Researcher: The target is the sulfur carrier subunit of molybdopterin synthase from an unclassified Candidatus Bathyarchaeota archaeon.

Target sequence: MVTMKITVRVFGDISAIIGRRHEVELAEGATITTIVAKIGQKTGQRQGYLGEFHVGGKDLAILVNGKSIDMMDGTQTKLKDGDEVVVMQPTAGG

Starting minibinder, 65 residues: SEERERYYRDNQKDFDEILVQIRKNVANGGISLKLYRAILKFYENFKKEARKFMKEYKKSKGLNQ

Where does it sit?

Modeller: Its two helices and connecting loop cover target strands bearing Arg9, Phe11, Leu63, Val86 and Met88, plus nearby loops. All structures and outcomes here are computed predictions about the interface, not measurements.

Researcher: Call the best design so far the incumbent. Would a variant with phenylalanine in place of the binder's Leu35 outcompete it?

Modeller: No, it is predicted to lose badly. Leu35, in the second helix, grazes target Ala61, Leu63, Ser68 and Pro90. The variant cannot be placed reliably, perhaps because the ring needs more room.

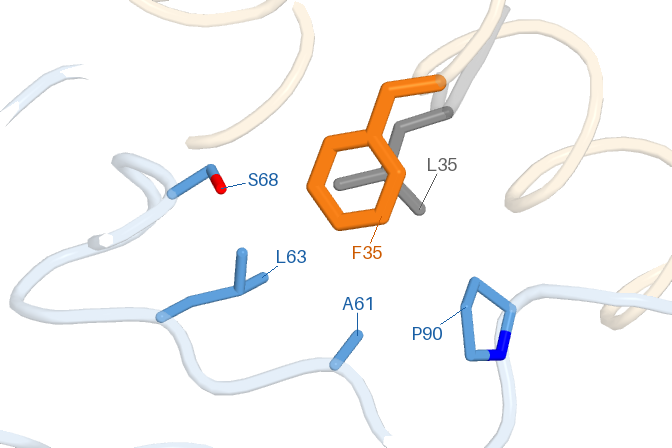
Phenylalanine (orange) in place of Leu35 (gray), with target Ala61, Leu63, Ser68 and Pro90 (blue). These views use one predicted model apiece and draw its polar contacts as dashes; the text goes by what most predictions agree on, which may be fewer bonds.

Researcher: If I introduce leucine in place of both Asp14 and Phe15, does binding go down?

Modeller: Yes, predicted binding drops sharply. In the first helix, Asp14 forms salt bridges with target Arg9 and Arg20 and meets Phe11, while Phe15 rests against target Phe11 and Met88. No dependable pose remains, and losing either the charge or the ring could be responsible.

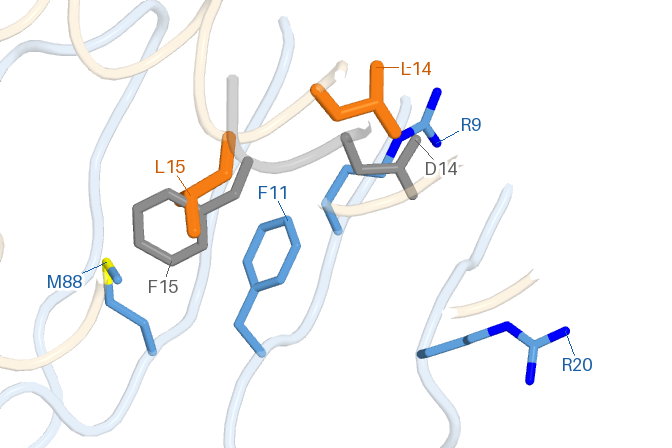
Leucines in place of Asp14 and Phe15, with target Arg9, Phe11, Arg20 and Met88.

Researcher: Does phenylalanine in place of Ser32 cost us anything?

Modeller: Yes, much of the predicted binding. This loop serine only brushes target Met71, and the variant has no convincing bound arrangement. So light a contact doesn't explain the loss.

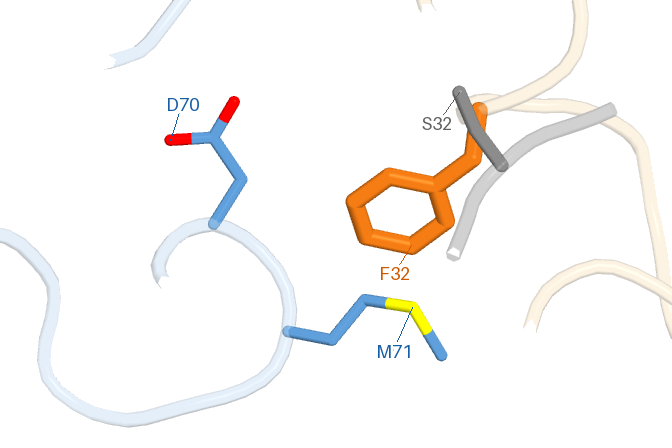
Phenylalanine in place of Ser32, with target Asp70 and Met71.

Researcher: Do tryptophan in place of Asn25 and threonine in place of Ile31 leave affinity intact?

Modeller: No, predicted affinity falls steeply. Asn25 hydrogen-bonds to the target backbone at Asn65 and Gly66, and Ile31, in the loop, leans on target Ser68. The variant's placement is uncertain; added bulk or lost hydrophobic surface might be why.

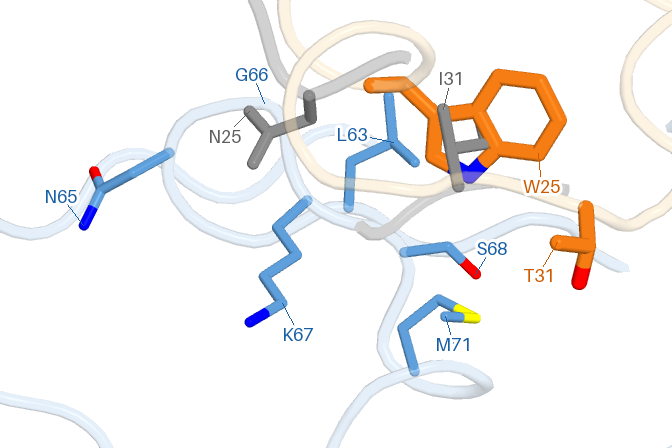
Tryptophan in place of Asn25 and threonine in place of Ile31, with target Asn65, Gly66 and Ser68.

Researcher: How would you tag methionine in place of Ile39: better, worse or tie?

Modeller: Far worse, by prediction. Ile39 supports target Met88 from the second helix, and the variant finds no reliable pose. Both side chains are hydrophobic, so isoleucine's compact, branched shape may matter.

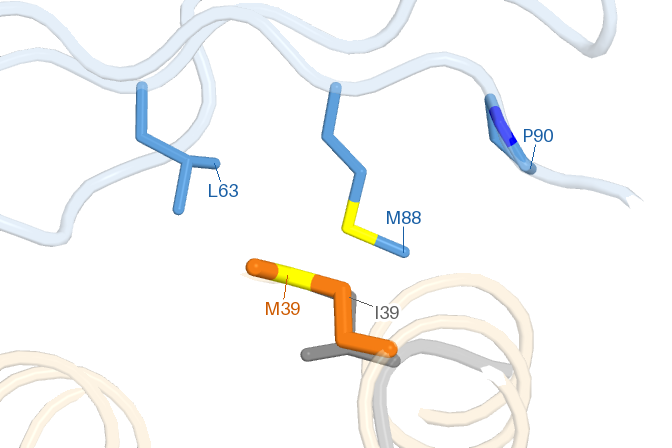
Methionine in place of Ile39, with target Leu63, Met88 and Pro90.

Researcher: Would serine in place of Asn11, with valine in place of Asn25, outcompete the incumbent?

Modeller: Plausibly not; they are predicted to be evenly matched. Serine eases off target Phe11, and valine gives up the hydrogen bonds to target Asn65 and Gly66. New packing may compensate: binder Asp14 against target Arg9, and binder Ile22 against target Gly66. The starting design stays.

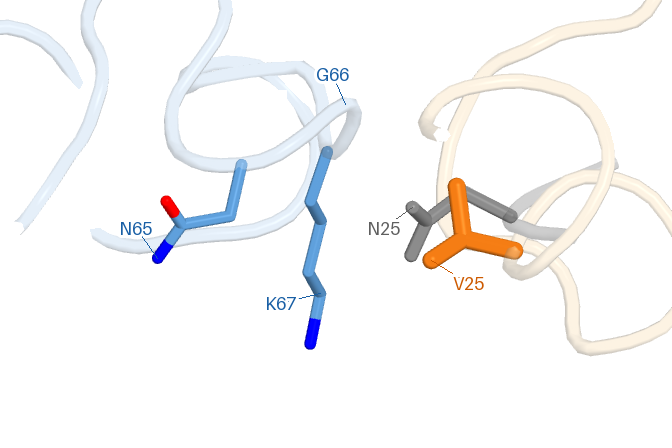
Valine in place of Asn25, with target Asn65, Gly66 and Lys67.

Researcher: With histidine in place of Gln21 and leucine in place of Phe42, does binding go down?

Modeller: Yes, modelled binding drops. Position 21, in the first helix, skims the target either way. Phe42 lies against target Phe11, Gly12 and Pro90, whereas leucine just reaches Gln89 and Pro90. Binder Ala38 gains contact with that proline, but the missing ring plausibly outweighs this, though neither edit is isolated.

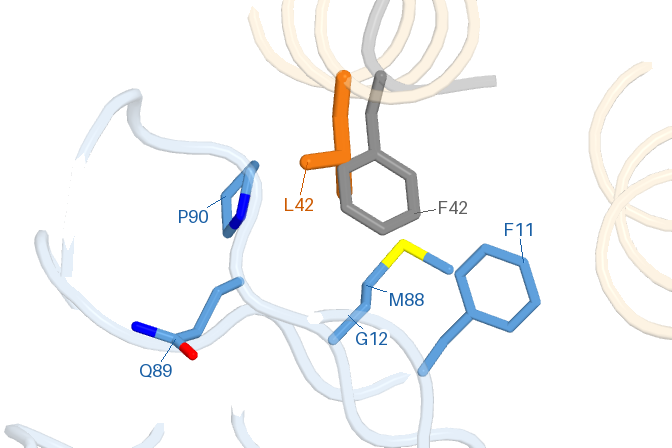
Leucine in place of Phe42, with target Phe11, Gly12, Gln89 and Pro90.

Researcher: Is there a cost to glutamate in place of Gln21 plus proline in place of Ala38?

Modeller: Yes, a large predicted loss of binding. Gln21 lightly touches target Asn65 and Gly66, as Ala38 does target Pro90, and the variant has no trustworthy pose. Proline could distort the second helix, or the new charge could be unwelcome.

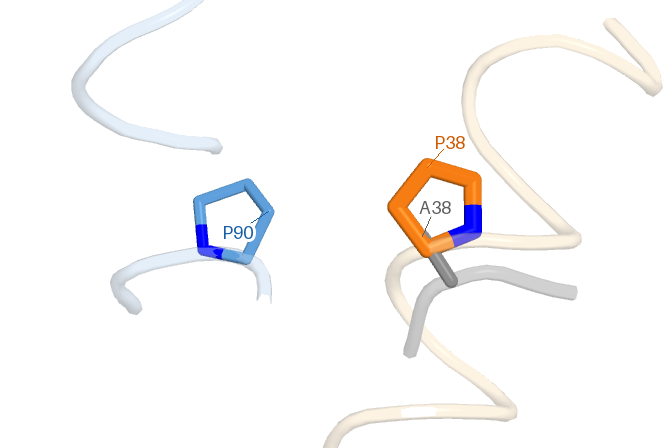
Proline in place of Ala38, with target Pro90.

Researcher: Does affinity survive asparagine in place of Gln21 and tyrosine in place of Gly29?

Modeller: No, expected affinity plunges. Gly29 grazes target Met71, Gln21 is similarly marginal, and the variant cannot be positioned with confidence. The binder's loop may need glycine's backbone freedom, but the edits cannot be separated.

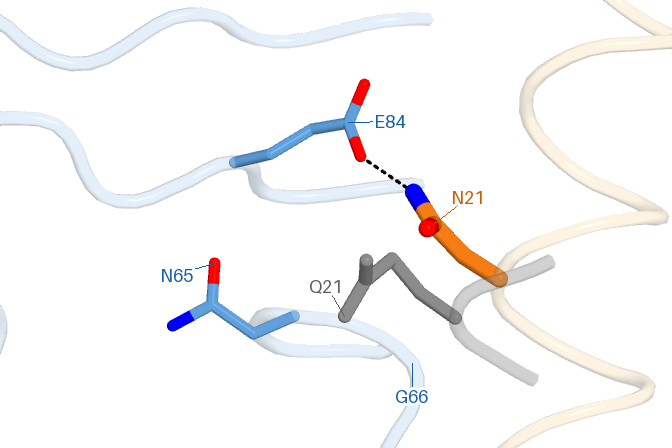
Asparagine in place of Gln21, with target Asn65, Gly66 and Glu84.

Researcher: Better, worse or tie for tyrosine in place of Phe15?

Modeller: Worse, as modelled. The ring still meets target Phe11 and Met88, but binder Phe42 loses that phenylalanine. Binder Tyr7 also leaves target Arg20, which pairs with binder Asp10 instead. Accommodating the hydroxyl may shift the surrounding packing.

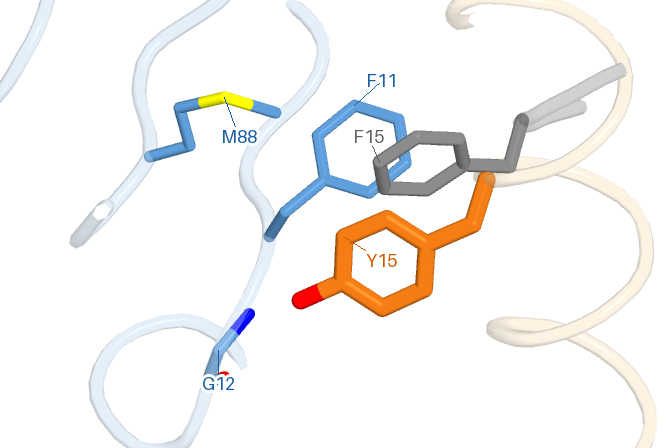
Tyrosine in place of Phe15, with target Phe11, Gly12 and Met88.

Researcher: Would proline in place of Gln21 outcompete the incumbent?

Modeller: Yes, it is predicted to, and it becomes the incumbent. Where glutamine only brushes target Asn65 and Gly66, proline nestles against both, and binder Ile22 also meets Gly66. Proline often strains helices, but here its compact ring may let the target loop sit closer.

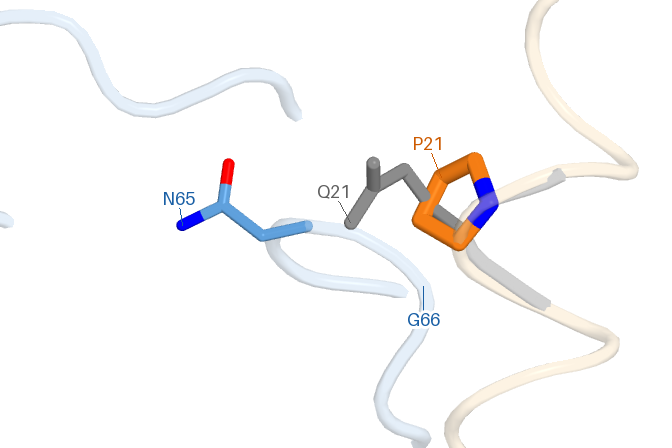
Proline in place of Gln21, with target Asn65 and Gly66.

Researcher: If I add threonine in place of Asn11 and alanine in place of Glu56, does binding go down?

Modeller: No, predicted binding goes up, and both carry forward. The incumbent's Asn11 only skims target Phe11 and Arg20; threonine settles against Phe11, perhaps through its methyl group. Binder Asp14 gains a salt bridge to target Arg21, and binder Ile31 reaches target Leu63. Position 56 has no lasting contact either way, but could still contribute.

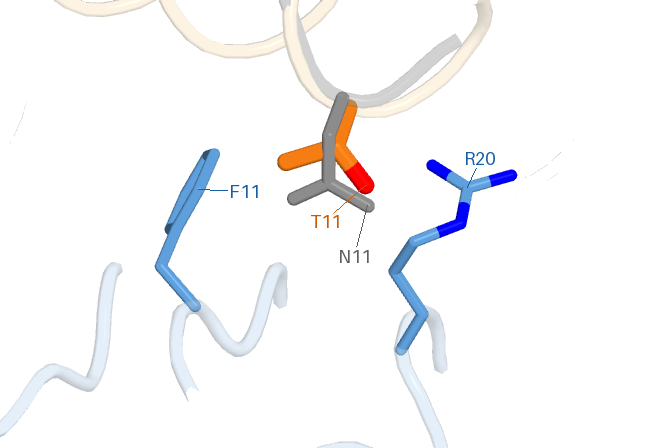
Threonine in place of Asn11, with target Phe11 and Arg20.

Researcher: Do leucine in place of Met54 and proline in place of Asn64 cost anything?

Modeller: No, computed binding improves, and both are kept. Position 54 is in the second helix and 64 in the tail. Neither steadily touches the target before or after, so contacts don't explain the gain.

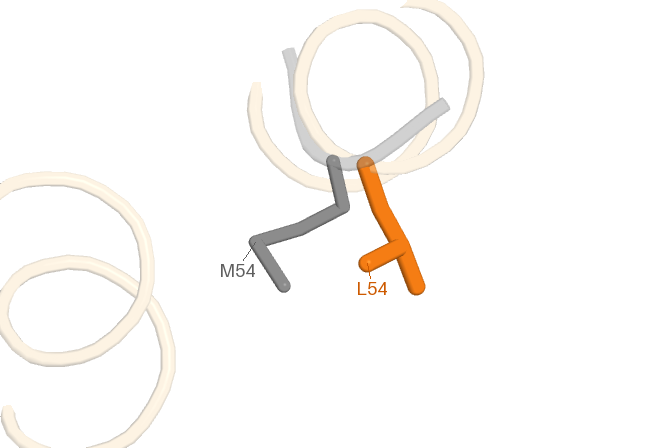
Leucine in place of Met54, with no target residue close enough to draw.

Researcher: Does glutamine in place of Glu17 leave affinity intact?

Modeller: Yes, predicted affinity is about the same, so the incumbent stays. This first-helix position loses its salt bridge to target Arg9, and binder Asp14 loses its packing against that arginine. Asp14 keeps its own salt bridge there, which may suffice.

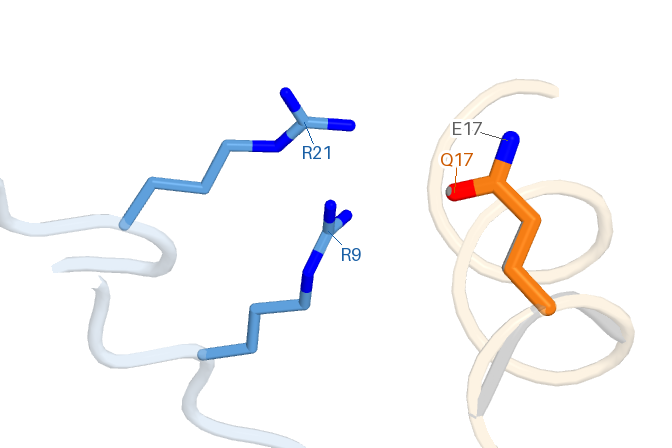
Glutamine in place of Glu17, with target Arg9 and Arg21.

Researcher: Which tag fits glutamine in place of Tyr7 with tryptophan in place of Ala38: better, worse or tie?

Modeller: Worse, by prediction. Glutamine gives up tyrosine's contact with target Arg20. Tryptophan covers target Met88 as well as Pro90, but binder Ile22 loses target Leu63 and binder Ile31 loses target Ser68. The large ring may wedge the surfaces apart, though either edit could be responsible.

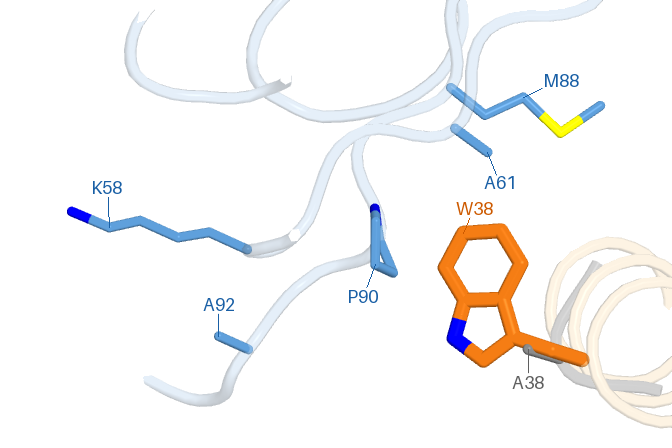
Tryptophan in place of Ala38, with target Lys58, Met88 and Pro90.

Researcher: Would leucine in place of Arg4, with lysine in place of Pro21, outcompete the incumbent?

Modeller: Plausibly not; the predictions are about level, and neither edit is kept. Position 4 makes no stable contact either way. Lysine retains target Asn65 and forms a salt bridge with Glu84, possibly offsetting the packing that binder positions 21 and 22 lose at target Gly66.

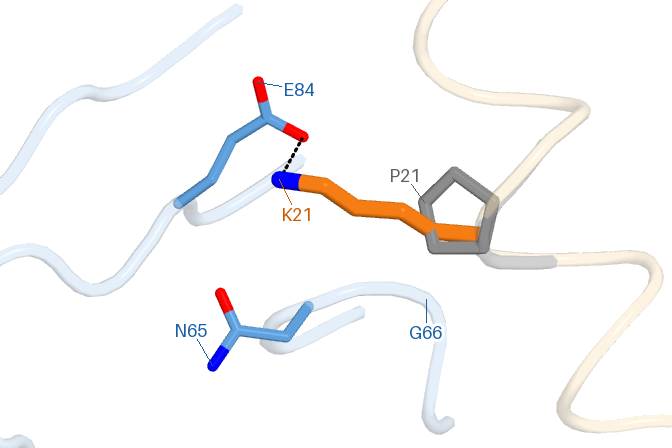
Lysine in place of Pro21, with target Asn65, Gly66 and Glu84.

Researcher: Which design is best overall?

Modeller: The one carrying Thr11, Pro21, Leu54, Ala56 and Pro64. It is predicted to bind far better than the start, with a confidently modelled interface.

Final sequence: SEERERYYRDTQKDFDEILVPIRKNVANGGISLKLYRAILKFYENFKKEARKFLKAYKKSKGLPQ

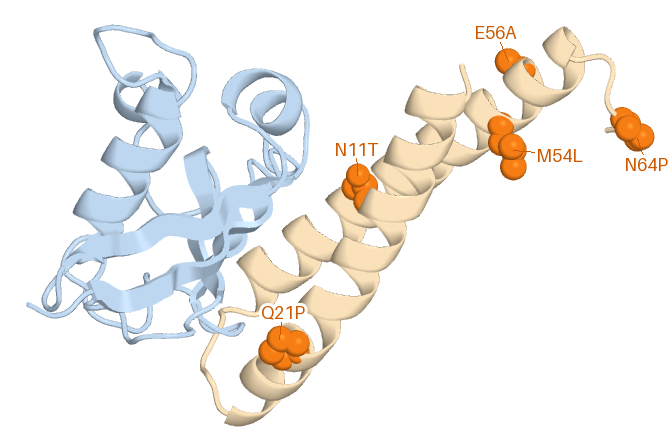
The final complex, with the target pale blue, the binder pale orange and changed side chains as orange spheres.

Researcher: What does this target want from a binder?

Modeller: The predictions favor closely fitted hydrophobic side chains over target Phe11, Leu63, Val86, Met88 and Pro90: phenylalanines at binder positions 15 and 42, and isoleucines at 18, 22, 31 and 39. Alongside, they favor aspartate at 14 facing the target's arginines, with binder Tyr7 and Thr11 at the rim.

Against the target's Asn65 and Gly66, they favor proline at 21, with lysine a possible alternative. The binder's Glu17 salt bridge and Asn25 hydrogen bonds look negotiable, while its Gly30 holds target Ser68 backbone to backbone.

They disfavor phenylalanine at binder positions 32 and 35, methionine at 39 and tyrosine at 15. Paired edits also caution, less firmly, against replacing Asp14, Gly29 or Phe42, or putting proline or tryptophan at 38.